# Side chains at the interface of a minibinder and an ESAT-6-like protein

A tryptophan in a loop was the most distinctive residue of this binding site, which otherwise lay along the helices of a bacterial ESAT-6-like protein. The binder was a minibinder of 66 residues that met the target with two helices.

Target sequence: MASNTVQVNYDEMTTIIKSMKSEQSEILQLTRQTKSKVDALHNNQWIGDAANKFDNEMAQRILPGMNRVASALGSAADCAQKIVNTIRDADEGTKSFFSNLG

Starting binder sequence: MSIEELLRLWREALRRAKELRDEKREEYSFYREAAEDPEDRRRFEMAAEGIVYGYAARELLEELDE

Predicted complex (target, then binder):
Amino acid sequence: MASNTVQVNYDEMTTIIKSMKSEQSEILQLTRQTKSKVDALHNNQWIGDAANKFDNEMAQRILPGMNRVASALGSAADCAQKIVNTIRDADEGTKSFFSNLG
Amino acid sequence: MSIEELLRLWREALRRAKELRDEKREEYSFYREAAEDPEDRRRFEMAAEGIVYGYAARELLEELDE
Repeated sequence: MASNTVQVNYDEMTTIIKSMKSEQSEILQLTRQTKSKVDALHNNQWIGDAANKFDNEMAQRILPGMNRVASALGSAADCAQKIVNTIRDADEGTKSFFSNLG
Repeated sequence: MSIEELLRLWREALRRAKELRDEKREEYSFYREAAEDPEDRRRFEMAAEGIVYGYAARELLEELDE
């Protein structure tokens, strides 16, 4: 187990990881909701040049961007977990990827 | 609600979320500095941008929901 100092840092590190996963889930849900609402508006009442521009912005930039950032949150959380594991292993006598050698 | 207004609200929400992005970039900075691989550092930058997208999407959905 980690030292008291490392335990305090581990709690904050783990909280950030959980936050990344929670935000990933929320963004994916928001992406689906946003697409559904935009599709409904487009089908029912939005026509013309302005609607086409909005639909292109949503389809080409916003929704793909939301998917990319949600994926990045998941990948960042996985990377962060690996970093935490590395630090934990270093506290047990192995070198940390942060230079603790001075 | 006009389409023009929705686009304006989306861009305004992104602008308002800039401070949140900066806070998340600082919050993630430990992990970004710890990551040696440029790909991993980019993932942390993108993760902070993702918070901005989530905020903006929530604002947009509230306007569409009325």

All structures and changes in binding described here came from computation, and none was measured at the bench. Each step altered the best design so far, called the parent, and was compared with it.

## Step 1. Position 64

The effect of L to R at position 64 on predicted binding was detrimental. In the parent, this leucine on the binder's second helix lay against target K37. The variant could not be placed reliably, so its contacts were unknown. A lysine offers a hydrocarbon stem that suits leucine, but its positive tip may have repelled the arginine. The parent was kept.

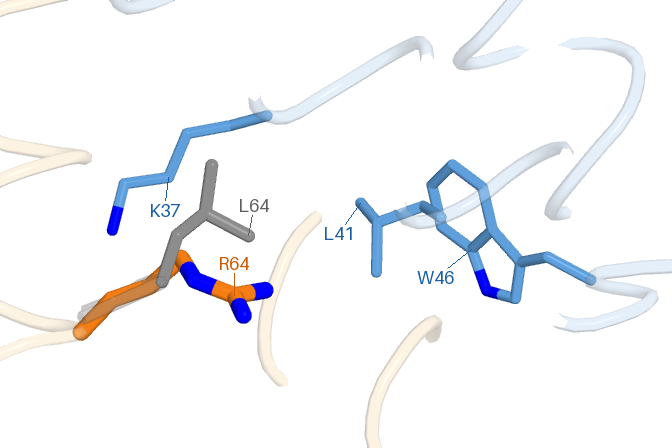
L to R at position 64 near target K37, L41 and W46, with the old side chain in gray, the new one in orange and target residues in blue. Each close-up shows one of several predicted models, with close polar atoms joined by dashes; the text counts only contacts that most of the models share.

## Step 2. Position 44

Carrying F to A at position 44, the binder was expected to attach much less firmly. F44, on the second helix, had covered a hydrophobic patch formed by target M20, A76, C79 and A80. No dependable pose emerged for the variant. Shrinking a ring to a methyl group probably left much of that patch unfilled, and F44 stayed.

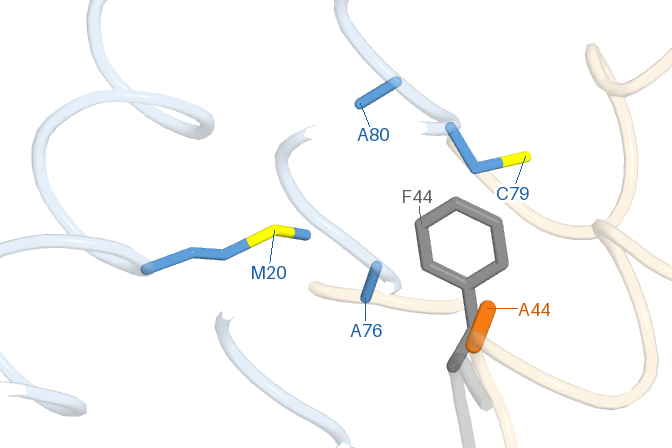
F to A at position 44, with the variant superimposed on the parent's pose beside target M20, A76, C79 and A80.

## Step 3. Position 43

The change of R to H at position 43 was about neutral for modelled binding. Arginine, on the second helix, had touched target S75, and histidine reached both S75 and A76. Elsewhere, binder A57 lost contact with target L30. This position apparently had little need of arginine's length or charge, but histidine offered no advantage and was not adopted.

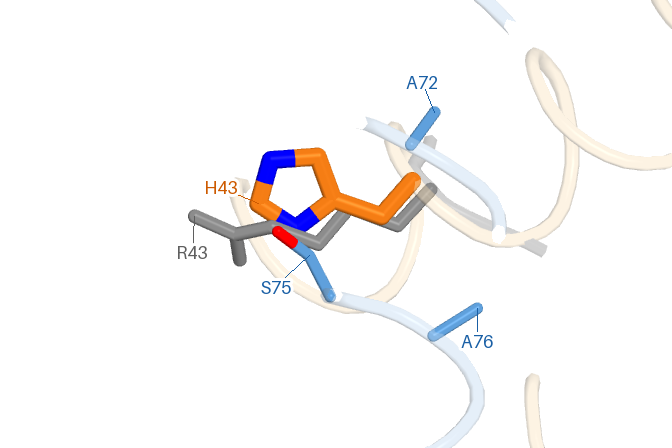
R to H at position 43, shown with target A72, S75 and A76.

## Step 4. Position 44

The predicted interaction suffered with F to L at position 44. The variant's placement was too uncertain to show whether leucine kept the ring's contacts with target M20, A76, C79 and A80. Leucine cost less than alanine had, which suggested that hydrophobic bulk helped but that the patch favored a larger, flatter side chain. Phenylalanine was retained.

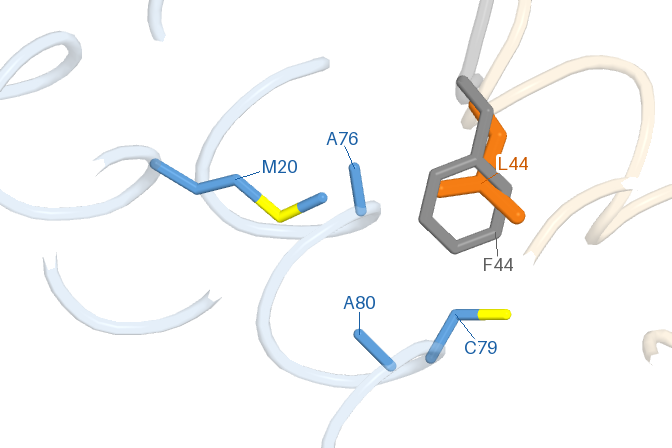
L replacing F at position 44, beside target M20, A76, C79 and A80.

## Step 5. Position 7

The computed effect of L to M at position 7 was roughly neutral. Leucine, early in the first helix, had rested against target F54 and E57, whereas methionine met only F54. The salt bridge from binder R11 to target E57 also disappeared, as did the contact from binder A57 to target M66. Either hydrophobic side chain seemed adequate beside the target's ring, and the parent stood.

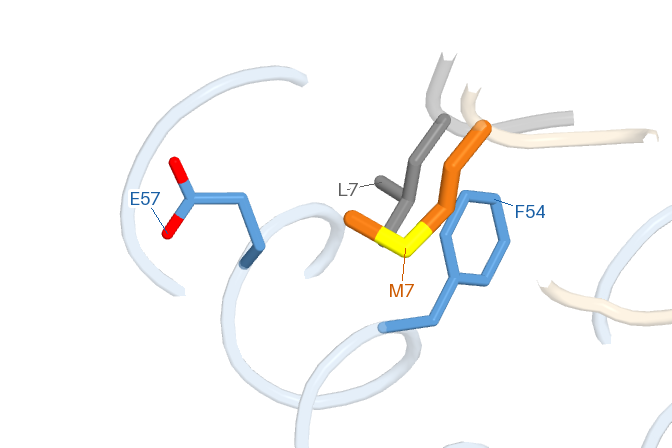
L to M at position 7, shown with target F54 and E57.

## Step 6. Position 28

With Y to F at position 28, the binder was predicted to hold the target less firmly. Y28, on the first helix, had lain against target I16 and M20, and the variant gave no trustworthy pose. The substitution removed only a hydroxyl group. Since the tyrosine had shown no hydrogen bond to the target, its contacts did not explain the loss. Y28 remained.

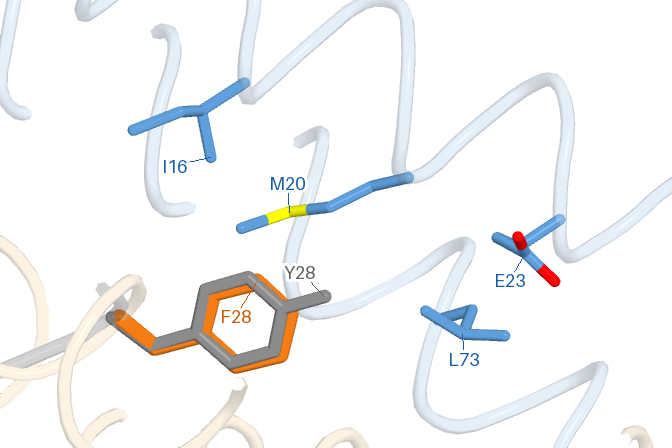
Y to F at position 28 among target I16, M20, E23 and L73.

## Step 7. Position 60

The change of L to F at position 60 helped predicted binding. Leucine, late in the second helix, had only grazed target T34, while phenylalanine reached target F54. The larger ring probably filled spare room and gained an aromatic neighbor. The improvement came even though binder R11 lost its salt bridge to target E57, and binder Y53 and A57 drew away from target M66 and L30, respectively. This variant became the parent.

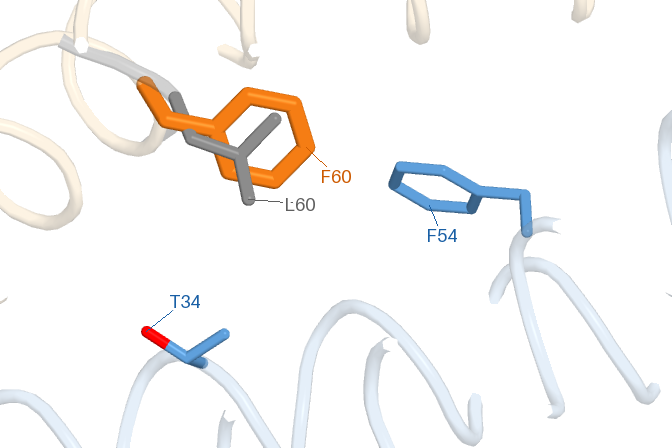
L to F at position 60, shown with target T34 and F54.

## Step 8. Position 28

The modelled interaction suffered when Y to F at position 28 was made in the new parent. Tyrosine had again been resting on target I16 and M20, and the variant's position was again uncertain. The repeat suggested that the hydroxyl mattered with either residue at position 60, though its role remained unexplained. The parent was unchanged.

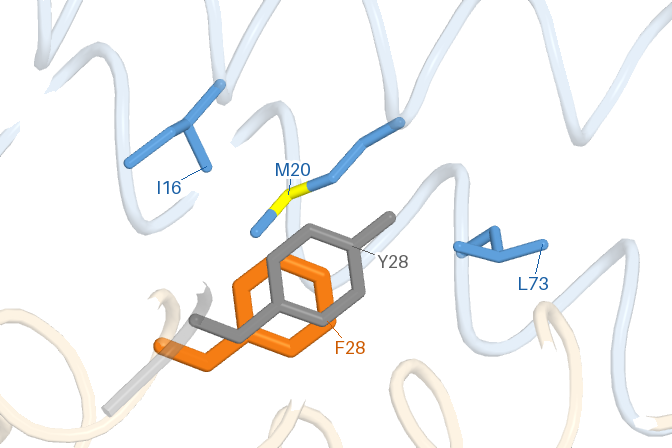
Y to F at position 28 in the F60 background, with target I16, M20 and L73.

## Step 9. Positions 31 and 50

The joint effect of Y to F at position 31 and G to A at position 50 on computed binding was favorable. On the first helix, F31 gave up the tyrosine's hydrogen bond to the backbone of target M13. It kept the contacts with target M13, I16, I17, A80, I83 and V84, a nonpolar pocket well suited to a plain ring.

On the second helix, glycine had scarcely reached target I27 and V69, whereas alanine settled against V69 and L73. Binder R43 and L61 also gained contacts with target A76 and L30, respectively. The new methyl group may have filled a gap or steadied the helix, but neither substitution was tested alone, so neither could be given the credit. Both were carried forward.

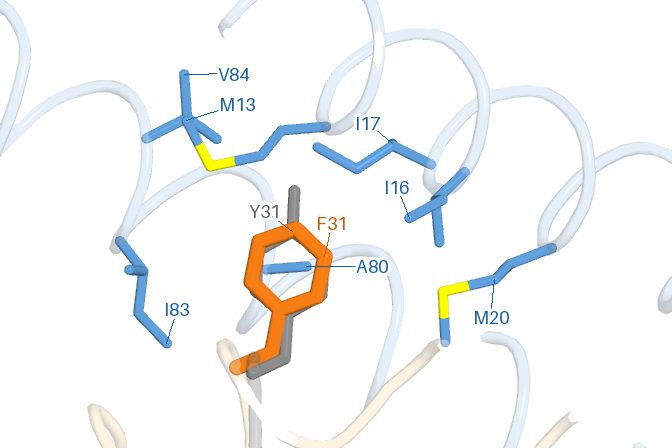
Y to F at position 31, surrounded by target M13, I16, I17, M20, A80, I83 and V84.

## Step 10. Position 27

Carrying E to W at position 27, the binder was expected to attach far less firmly. The glutamate, on the first helix, had leaned on target I16, and the variant could not be positioned with confidence. Tryptophan might seem a better partner for isoleucine, but its rigid double ring may not have fitted where a slim, flexible side chain had. E27 was kept.

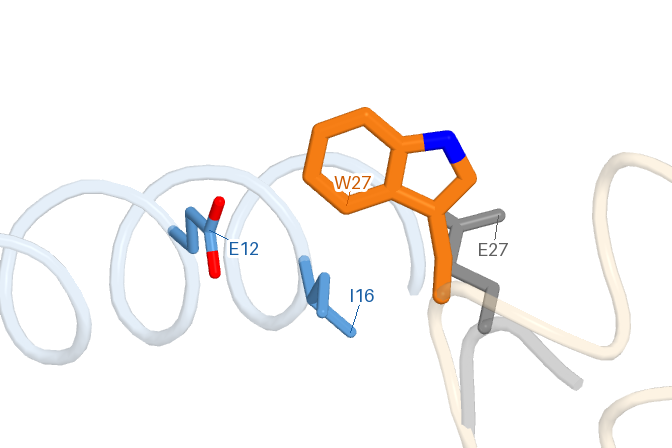
E to W at position 27, shown with target E12 and I16.

## Step 11. Position 46

The change of M to E at position 46 hurt predicted binding badly. Methionine, on the binder's second helix, had sat against target A72, which glutamate only brushed. Binder R43 lost target A76, and a salt bridge that binder R58 made to target E23 in this parent broke. Although target R68 was nearby, glutamate formed no salt bridge with it. A charge was probably a poor replacement for nonpolar cover over A72, and M46 stayed.

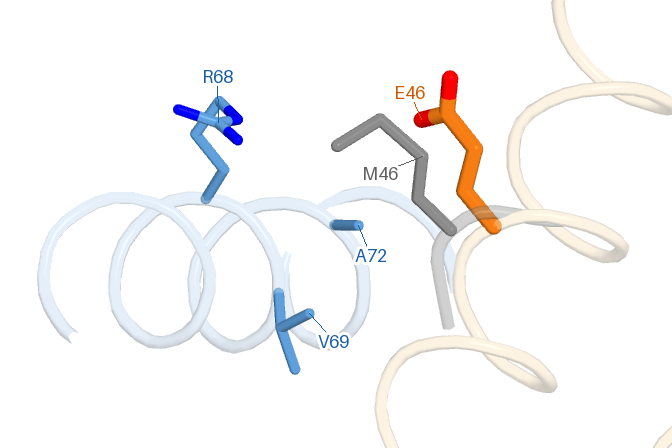
M to E at position 46 near target R68, V69 and A72.

## Step 12. Position 34

The computed interaction suffered greatly with A to I at position 34. Both side chains, on the first helix, touched target I83, so the added bulk found no new partner. Meanwhile, binder R58 lost its salt bridge to target E23, and binder L61 lost target L30. These distant losses hinted that the branched side chain had nudged the binder out of its seat. Alanine was retained.

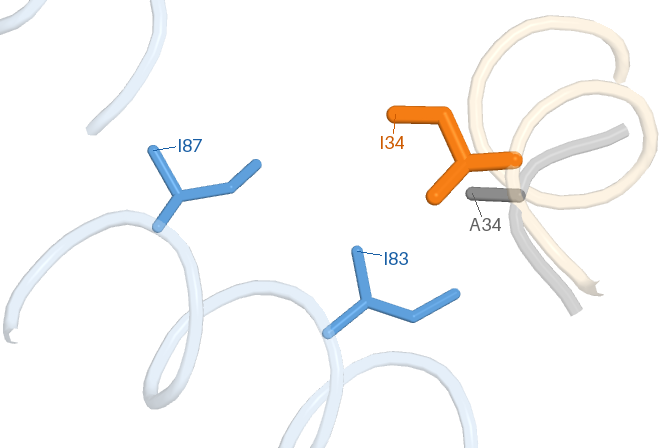
A to I at position 34, shown with target I83 and I87.

## Step 13. Position 53

The effect of Y to F at position 53 on modelled binding was strongly detrimental. In this parent the tyrosine, on the second helix, made only a glancing contact with target M66, while phenylalanine lay against G65, M66 and V69. The contacts therefore did not account for the outcome, and fuller packing alone proved an unreliable guide. The parent kept Y53.

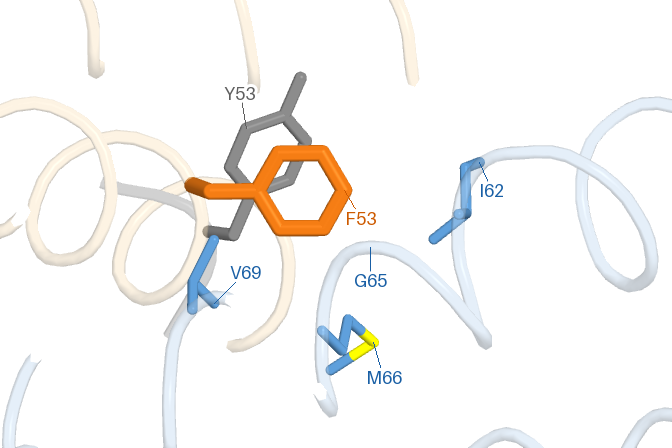
Y to F at position 53 beside target I62, G65, M66 and V69.

## Step 14. Position 64

With L to N at position 64, the binder was predicted to attach much less firmly. Leucine by now only skimmed target K37, and asparagine made fuller contact with it, but binder L6 lost the loop tryptophan, target W46. Both polar replacements at position 64 had fared worse than leucine, so charge repulsion could not be the whole explanation. Leucine's hydrophobicity or its preference for helices may have supported this end of the binder, and it stayed.

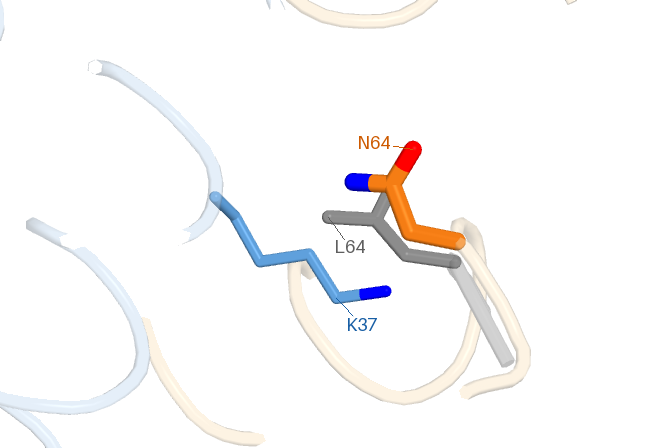
L to N at position 64, shown with target K37.

## Step 15. Position 54

The change of G to R at position 54 helped computed binding. Glycine, on the binder's second helix, had hardly touched target I27 and L30. Arginine stretched along target E23, E26, I27 and L30 and formed a salt bridge with E26. Its hydrocarbon stem plausibly covered the nonpolar residues while its charged tip matched the acidic edge.

Binder M46 gained target R68, and binder Y53 gained G65 and V69. In exchange, binder R43 lost target A76, binder I51 lost its packing against E23, and binder R58 lost its salt bridge to E23. The variant became the parent.

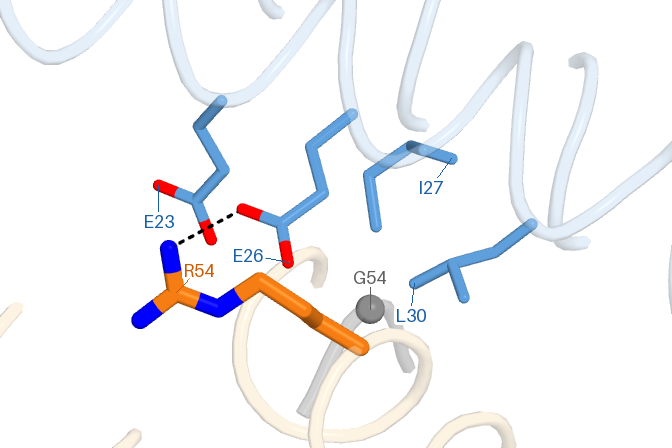
G to R at position 54 alongside target E23, E26, I27 and L30.

## Step 16. Positions 28 and 54

The predicted interaction suffered severely with Y to W at position 28 and R to I at position 54. Tryptophan kept the tyrosine's contact with target M20 but lost I16. Isoleucine still met target E23, I27 and L30, but lost E26 and with it the salt bridge. Either loss could have contributed, and the paired substitutions could not be separated. Neither was adopted.

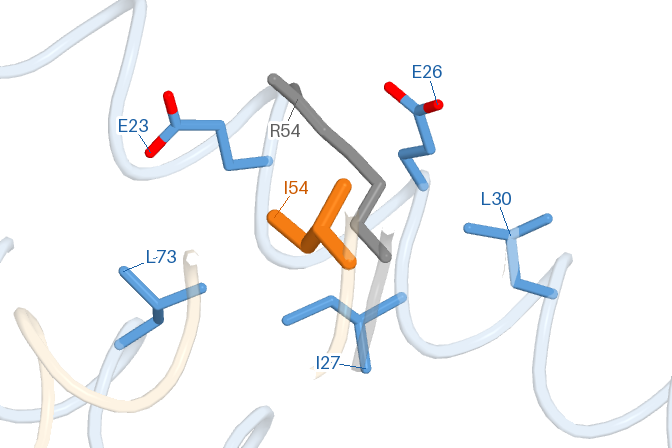
R to I at position 54, shown with target E23, E26, I27, L30 and L73.

## The resulting design

The best design was the parent from step 15, carrying Y to F at position 31, G to A at position 50, G to R at position 54 and L to F at position 60. Its interface was modelled with confidence, and its predicted binding was far better than that of the starting design.

Final binder sequence: MSIEELLRLWREALRRAKELRDEKREEYSFFREAAEDPEDRRRFEMAAEAIVYRYAAREFLEELDE

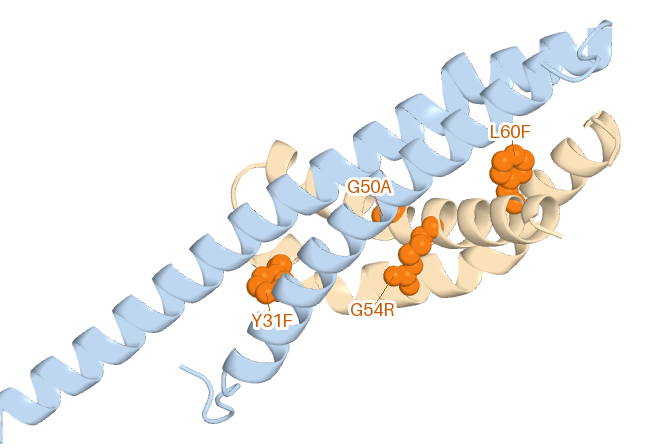
The whole final complex, with the target in pale blue, the binder in pale orange and the side chains that differ from the start as orange spheres.

## What the target wanted from a binder

The predictions favored aromatic rings on the target's hydrophobic patches. Binder F44 covered target M20, A76, C79 and A80, binder F31 filled the pocket between target M13 and V84, and binder F60 met target T34 and F54. Binder I3, never varied, supplied the contact with the loop's W46 and joined L6 and L7 around target F54.

At the acidic edge, the predictions favored arginine at binder position 54, with its stem over target I27 and L30 and its charge at E26. Alanine suited position 34 and, in combination with F31, position 50. Tyrosine was preferred to phenylalanine at positions 28 and 53, for reasons the contacts did not reveal, while positions 7 and 43 each tolerated the alternative tried.

The predictions disfavored smaller side chains at binder position 44, tryptophan at 27, branched bulk at 34, a negative charge in place of M46 and polar replacements for L64. Added size paid off where a side chain reached new, chemically compatible partners, as at positions 54 and 60.